# Antibody Fv designs against porphobilinogen deaminase

Target, gammaproteobacterial porphobilinogen deaminase (possibly a single domain): MTSEKQLKIETQDCVIAERALNESLDGGCQVPIAGYAEIQSENLTMRGLVGEIDGQHILHHRLQGARHLAAELGKSLAQELLRQGADRILEKLK

Starting Fv: VH: EVQLVESGGGLVQPGGSLRLSCAASGFTFSDSLMNWVRQAPGKGLEWVGFIMSEKYFGTTEYSTSVKGRFTISRDNSKNTLYLQMNSLRAEDTAVYYCARDYDIYYPDFWGQGTLVTVSS VL: DIQMTQSPSSLSASVGDRVTITCRASSSVDFVHWYQQKPGKAPKLLIYDTNNLQSGVPSRFSGSGSGTDYTLTISSLQPEDFATYYCQQYSSNRLTFGQGTKLEIK

Backbone model:
């Protein structure tokens, strides 16, 4: 059973992972970047998306890792999206 | 109860076209990513493509074997998924399944399929 | 594209046996999912995200693995478990399935 304190800690891990993704992709509020993280026991599952403005191409990837490594997970997800070509999408938006 | 019902399969000649439909019920269709997956007789499963949920603007992706020939679309007001198949080839002969996904990239519920036979 | 190679392609086993099916990815993947398909029927999700049982799936099914090597285990085979099993991954905007493992009664 999740207590109020346990739920707050889980939210913080999700926020840390999501912020690390956004920072690693150098995103702002105007870029089509989305990150979603969920806790499953001691694991954190995260999905990241980078899309073109017209919506015709979206890069997306999912990772899982230890929840205590939330920031590292977010950075890893960003690196994978960049390897897939997110850097080109993001450069078009600048 | 979740239901996915494919229709529109049949016999078609090489070079021809066919449009499949998948009627969905029992869940919020617009929230789902929908896959098409096919299975040639006696063979394994082959992913054809998907169309993402409305949240992600219905963005499509296709396998290399069908890209440029097949088009996936959806009508969220009718809870219906479509597969337009053009320039059909004998190797496109298969049972075609529609399958539900919540933008997490594994289908969690499958229809019973519709058979497409491409033969002279 | 990442290729998923299942082993064995087929096997025969008796009710009560412990059965292990493997799936190898051509390069590292993050998740593998497992499906069961009986003749004339649609596939059914068994295991998602490598080791999570889908609702309604008996606990004799389990999944494990990481990187390129993944396994599905049936701890005590039941008559209803004779089917074909597929693994599946997602990466680079594409889903790919293994070629299948047919599990037959001995």
């Amino acid at each position: 059973m999740t207590s109020e304190k346990q739920l707050k800690i889980e939210t913080q891990d999700c926020v840390i992972a999501e912020r690390a993704l956004n920072e690693s992709l150098d995103g702002g509020c105007q870029v089509p970047i989305a990150g979603y993280a969920e806790i499953q026991s001691e694991n954190l599952t995260m999905r990241g998306l980078v899309g073109e403005i017209d919506g015709q191409h979206i890069l997306h990837h999912r990772l899982q890792g230890a929840r205590h490594l939330a920031a590292e997970l977010g950075k890893s997800l960003a690196q994978e999206l960049l390897r897939q070509g997110a850097d080109r999408i993001l450069e078009k938006l600048k | 109860e979740v239901q996915l019902v494919e229709s529109g399969g049949g016999l078609v000649q090489p070079g021809g076209s066919l449009r499949l439909s998948c009627a969905a019920s029992g869940f919020t269709f617009s929230d789902s990513l929908m896959n098409w997956v096919r299975q040639a007789p006696g063979k394994g499963l082959e992913w054809v493509g998907f169309i993402m949920s409305e949240k992600y603007f219905g963005t499509t992706e296709y396998s290399t074997s069908v890209k440029g020939r097949f088009t996936i679309s959806r009508d969220n007001s009718k809870n219906t998924l479509y597969l337009q198949m053009n320039s059909l080839r004998a190797e496109d002969t298969a049972v075609y399944y529609c399958a539900r996904d919540y933008d997490i990239y594994y289908p969690d519920f499958w229809g019973q399929g519709t058979l497409v036979t491409v033969s002279s | 594209d990442i290729q998923m190679t299942q082993s064995p392609s087929s096997l025969s086993a008796s009710v009560g046996d412990r059965v292990t099916i493997t799936c190898r990815a051509s390069s590292s993947v993050d998740f593998v999912h497992w499906y069961q398909q009986k003749p004339g029927k649609a596939p059914k999700l068994l295991i998602y995200d490598t080791n999570n049982l889908q609702s309604g799936v008996p606990s004799r099914f389990s999944g494990s693995g990481s990187g390129t090597d993944y396994t599905l285990t049936i701890s005590s085979l039941q008559p209803e478990d004779f089917a074909t099993y597929y693994c599946q991954q997602y990466s680079s905007n594409r889903l790919t399935f293994g070629q299948g493992t047919k599990l037959e009664i001995k």

The site centers on target strand residues Y36, R47, L49 and I58 through Q64, with loop residues G55 to H57 and helical E80, R83 and Q84. Antibody residues carry H: (heavy) or L: (light) and are numbered sequentially along each chain. Unprefixed residues are the target's, so H60 is a target histidine.

All structures and outcomes here are computed from modelled interfaces, not measured. The starting Fv, which has no reliably predicted binding mode, is the first lead.

## L:N93G

Predicted binding is reduced by L:N93G in CDR-L3. Glycine removes an amide side chain and loosens the backbone, but neither version docks reliably, so contacts cannot explain the difference.

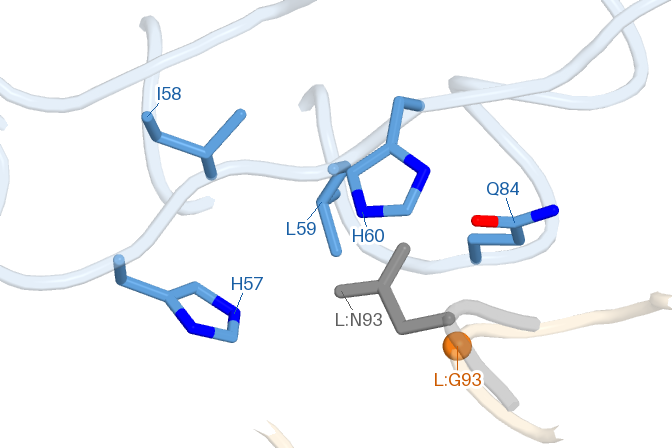
L:N93G near I58, L59 and H60, with the old side chain gray, the new one orange and target residues blue. These views use one predicted model apiece and draw its polar contacts as dashes; the text counts only contacts that most of the models share.

## H:F50Y, L:Y90F and L:S91T

Together, H:F50Y, L:Y90F and L:S91T are predicted to stabilize the complex, and this design becomes the current lead. A defined binding mode appears. In CDR-L3, L:F90 rests against H60 and L:T91 grazes H61 and Q84, while H:Y50 in CDR-H2 lightly contacts H60. The shares of the three substitutions cannot be separated here.

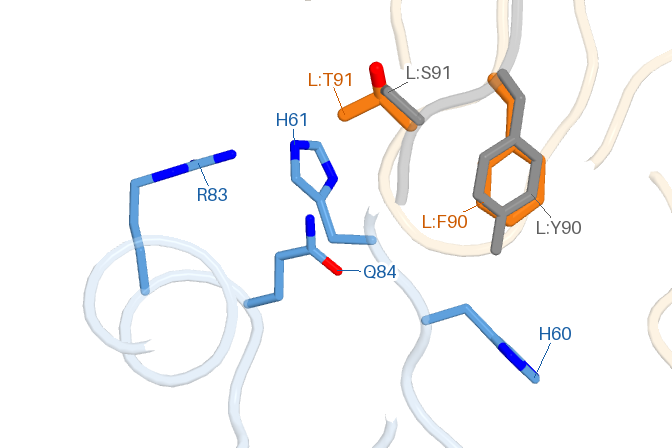
L:Y90F and L:S91T with H60, H61, R83 and Q84.

## L:D49L

The CDR-L2 substitution L:D49L underperforms by a wide margin in silico. The aspartate forms a salt bridge with R62, and with leucine the Fv has no dependable placement. A hydrocarbon side chain is probably a poor neighbor for the arginine's charge.

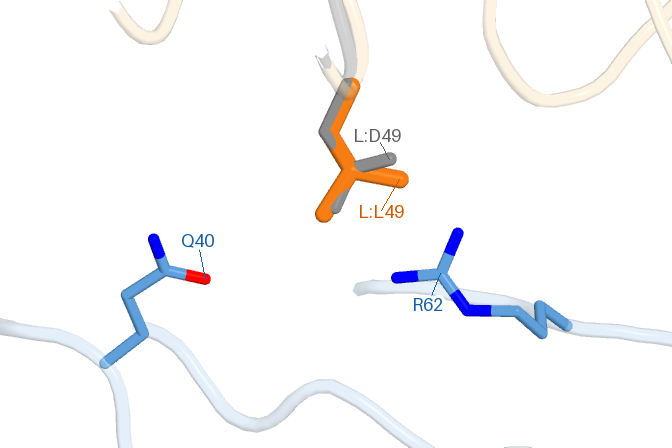
L:D49L laid onto the earlier design's pose, with Q40 and R62.

## L:D30E

With L:D30E in CDR-L1, predicted binding is essentially unchanged. The longer acid keeps the contact with L63 but gives up the hydrogen bond to H61. A new hydrogen bond from H:K55 to Y36 may compensate. The current lead keeps L:D30.

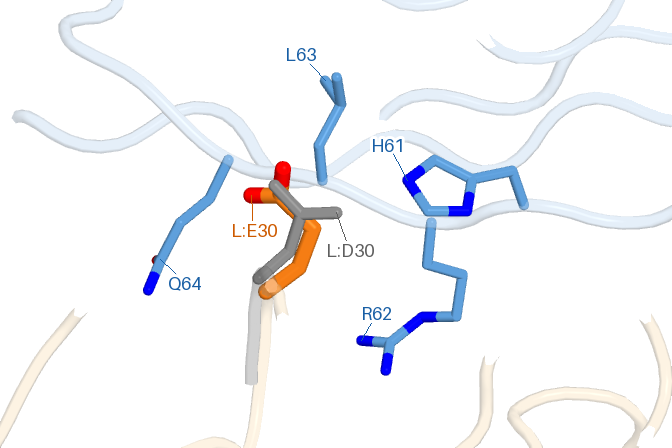
L:D30E beside H61, R62, L63 and Q64.

## H:Y50W, H:Y105K and L:D49N

Combining H:Y50W, H:Y105K and L:D49N is predicted to strongly destabilize the complex, and no reliable docking remains. In the current lead, H:Y50 brushes H60, H:Y105 in CDR-H3 hydrogen-bonds to H60 and lies against it and R62, and L:D49 pairs with R62. Adding a positive charge and removing a negative one near that arginine is plausibly costly, though the bulkier tryptophan may also contribute.

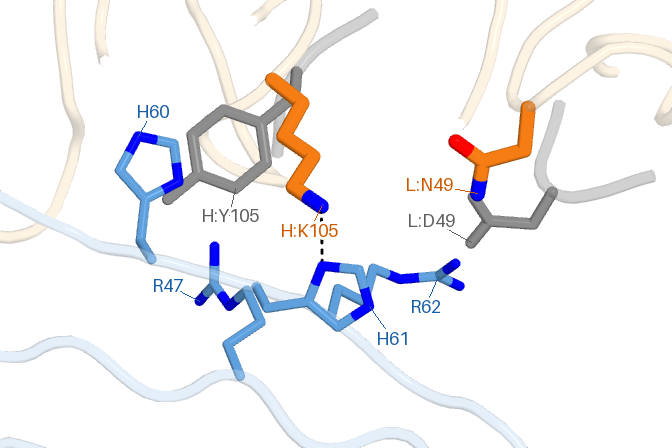
H:Y105K and L:D49N with R47, H60, H61 and R62.

## H:I104T

Predicted binding is improved by H:I104T in CDR-H3, which joins the current lead. Both residues hydrogen-bond to R62 through their own backbone, but threonine drops the isoleucine's packing against it. Meanwhile, neighboring H:D103 gains packing and a salt bridge with R47. The smaller, more polar side chain may let the loop settle toward that arginine.

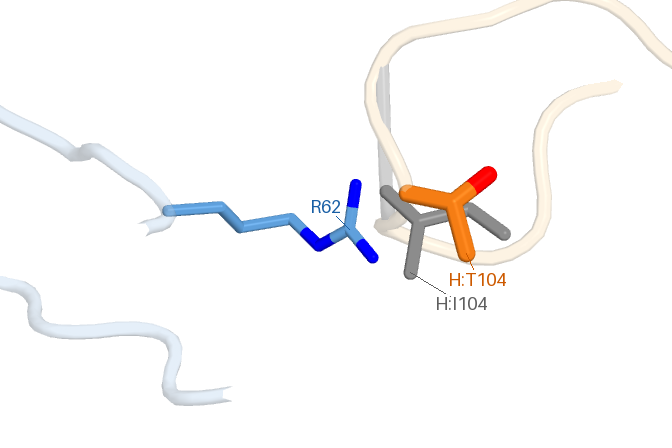
H:I104T next to R62.

## L:F90Y

Restoring the original tyrosine with L:F90Y reduces predicted binding. Phenylalanine sits against H60, whereas tyrosine hydrogen-bonds to its backbone. Elsewhere, H:M52 loses contact with H60, H:Y56 loses its hydrogen bond to R47, and H:D103 no longer packs with R47. Accommodating the hydroxyl seems to shift the interface at a cost that outweighs the new bond.

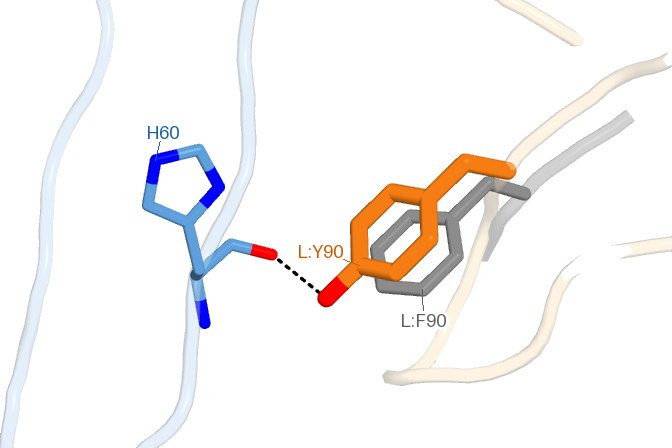
L:F90Y alongside H60.

## L:F90H

L:F90H falls far short of the current lead in silico. The phenyl contact with H60 gives way to a complex with no trustworthy arrangement. Like tyrosine, histidine brings polarity to the ring, which suggests that this spot prefers a nonpolar aromatic.

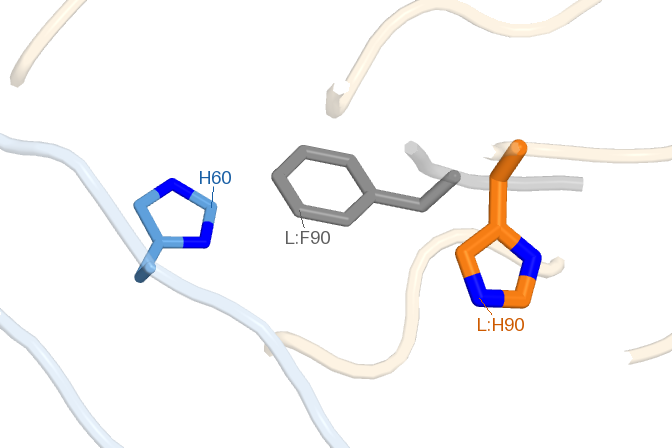
L:F90H alongside H60.

## H:D103T

A large drop in predicted binding follows H:D103T in CDR-H3. The aspartate engages R47 through a salt bridge, packing and a hydrogen bond from its own backbone. Threonine cannot supply the charge, a likely reason the model no longer places the Fv with confidence.

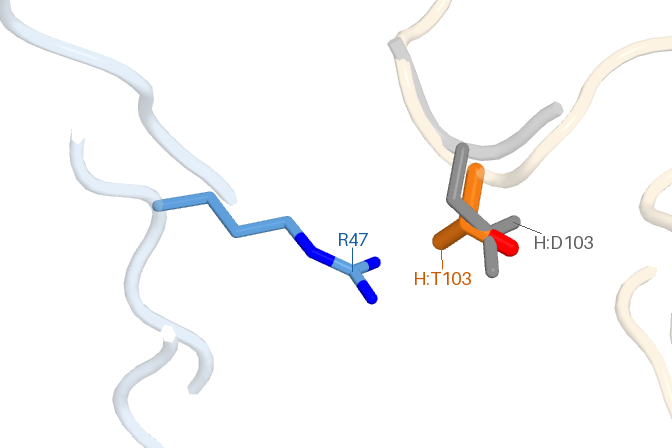
H:D103T next to R47.

## L:N93D

L:N93D is predicted to destabilize the complex severely. The asparagine hydrogen-bonds to the backbone of I58 and H60 and leans on L59, while the aspartate variant finds no convincing binding mode. An amide can donate hydrogen bonds to backbone carbonyls, which a similarly shaped carboxylate would probably repel.

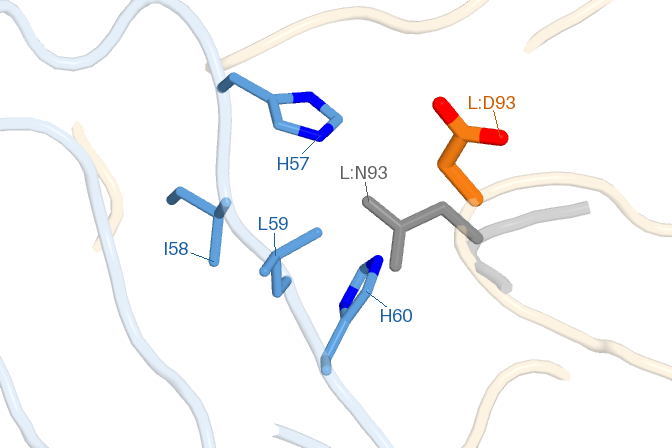
L:N93D near H57, I58, L59 and H60.

## H:Y105D

H:Y105D greatly outperforms the current lead in silico and takes its place. Aspartate keeps the hydrogen bond to H60 and the contact with R62, shedding the ring's packing against R47 and H60. L:S92 also comes into contact with Q84. A small acid may suit the positive surroundings of R47 and R62, although no salt bridge is modelled for it.

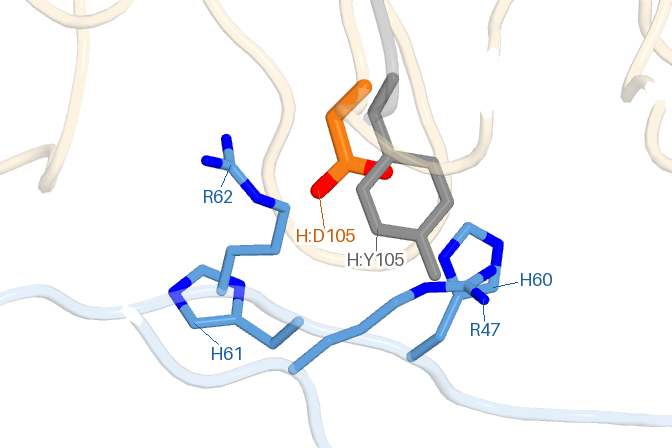
H:Y105D among R47, H60, H61 and R62.

## H:Y56E

H:Y56E in CDR-H2 leaves predicted binding about where it was. Tyrosine hydrogen-bonds to R47 and covers L49 and I58. Glutamate makes a salt bridge with R47 and still reaches L49, but not I58. The charge pair seems roughly to offset the lost hydrophobic contact, and the current lead retains tyrosine.

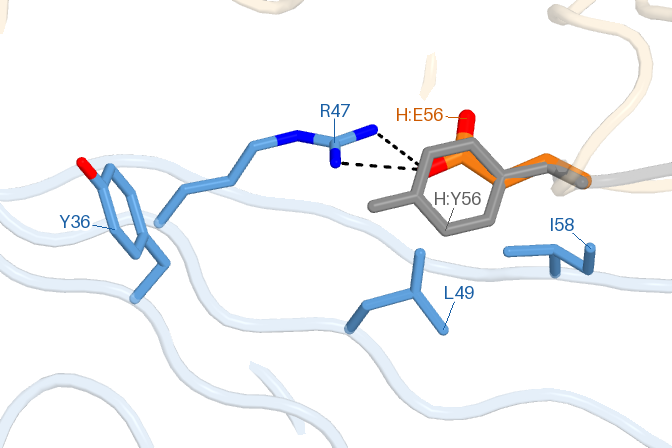
H:Y56E with Y36, R47, L49 and I58.

## H:D105I, L:F90L and L:N93Q

Predicted binding is sharply reduced when H:D105I, L:F90L and L:N93Q are made together. H:I105 loses the hydrogen bond to H60 and only skims R62, and L:L90 makes scant contact with H60. L:Q93 keeps L59 and the H60 backbone bond, adds packing with H60, and trades the I58 bond for one to Q84.

The H:M52 contact with H60, the H:D103 packing with R47 and the L:S92 contact with Q84 also disappear. A looser fit around H60 may be responsible, but no single substitution can be blamed.

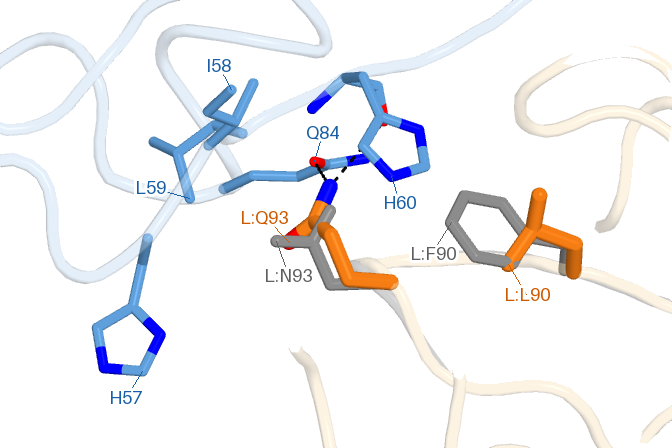
L:N93Q and L:F90L with H57, I58, L59, H60 and Q84.

## L:D49S

L:D49S underperforms in silico. Serine makes no lasting target contact in place of the R62 salt bridge, and H:Y56 loses its hydrogen bond to R47. Since leucine also fares badly here, the negative charge appears to matter, beyond polarity alone.

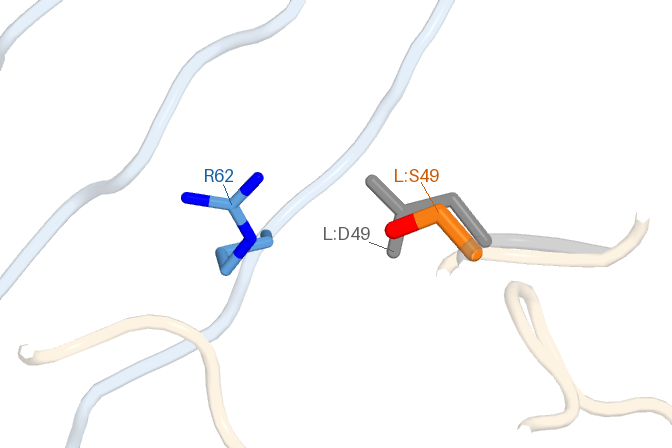
L:D49S near R62.

## L:N52K

Predicted binding is effectively unchanged by L:N52K in CDR-L2. Asparagine has no consistent partner on the target, while lysine reaches Q40 with a hydrogen bond. Such a peripheral bond probably gains little over contact with water, and the substitution is not kept.

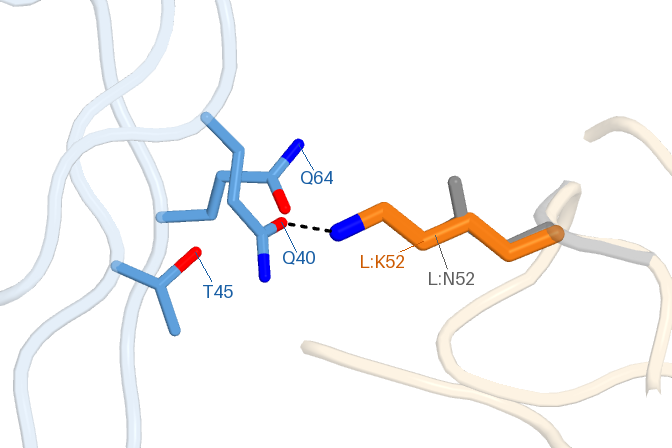
L:N52K with Q40, T45 and Q64.

## Final design

The best design overall carries H:F50Y, H:I104T, H:Y105D, L:Y90F and L:S91T. Its interface is confidently modelled, and its predicted binding is greatly improved over the starting Fv.

Final Fv: VH: EVQLVESGGGLVQPGGSLRLSCAASGFTFSDSLMNWVRQAPGKGLEWVGYIMSEKYFGTTEYSTSVKGRFTISRDNSKNTLYLQMNSLRAEDTAVYYCARDYDTDYPDFWGQGTLVTVSS VL: DIQMTQSPSSLSASVGDRVTITCRASSSVDFVHWYQQKPGKAPKLLIYDTNNLQSGVPSRFSGSGSGTDYTLTISSLQPEDFATYYCQQFTSNRLTFGQGTKLEIK

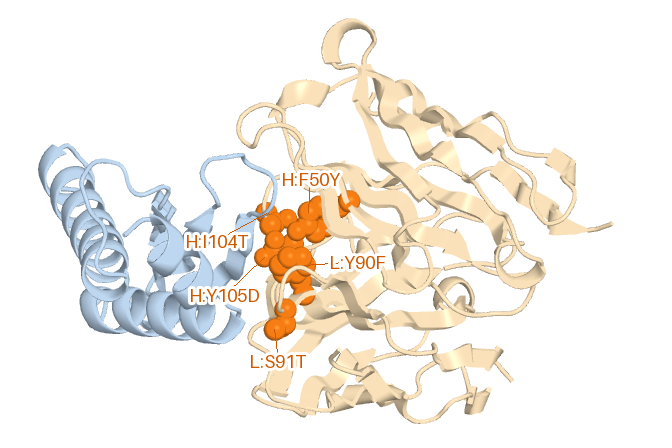
The whole final complex, with the target pale blue, the binder pale orange and side chains that differ from the start as orange spheres.

## What the target wants from a binder

The predictions favor acids around the two arginines: H:D103 paired with R47, L:D49 paired with R62, and H:D105 beside R62, hydrogen-bonding to H60. Between the CDR-H3 acids, threonine suits H:104 better than isoleucine.

At H60, they favor a nonpolar aromatic at L:90, with H:Y50 and H:M52 also contacting the histidine in the final model. The backbone of I58 and H60 is best served, among the residues tried, by asparagine at L:93. H:Y56 covers L49 and I58, and L:F31, never varied, lies along R62 to Q64.

Glutamate is tolerated at L:30 and H:56, as is lysine at L:52, without predicted gain. The changes to avoid are neutralizing L:D49 or H:D103, placing a polar ring at L:90, and putting an acid or glycine at L:93. A new hydrogen bond or salt bridge is not enough to improve predicted binding, especially when existing contacts are given up for it.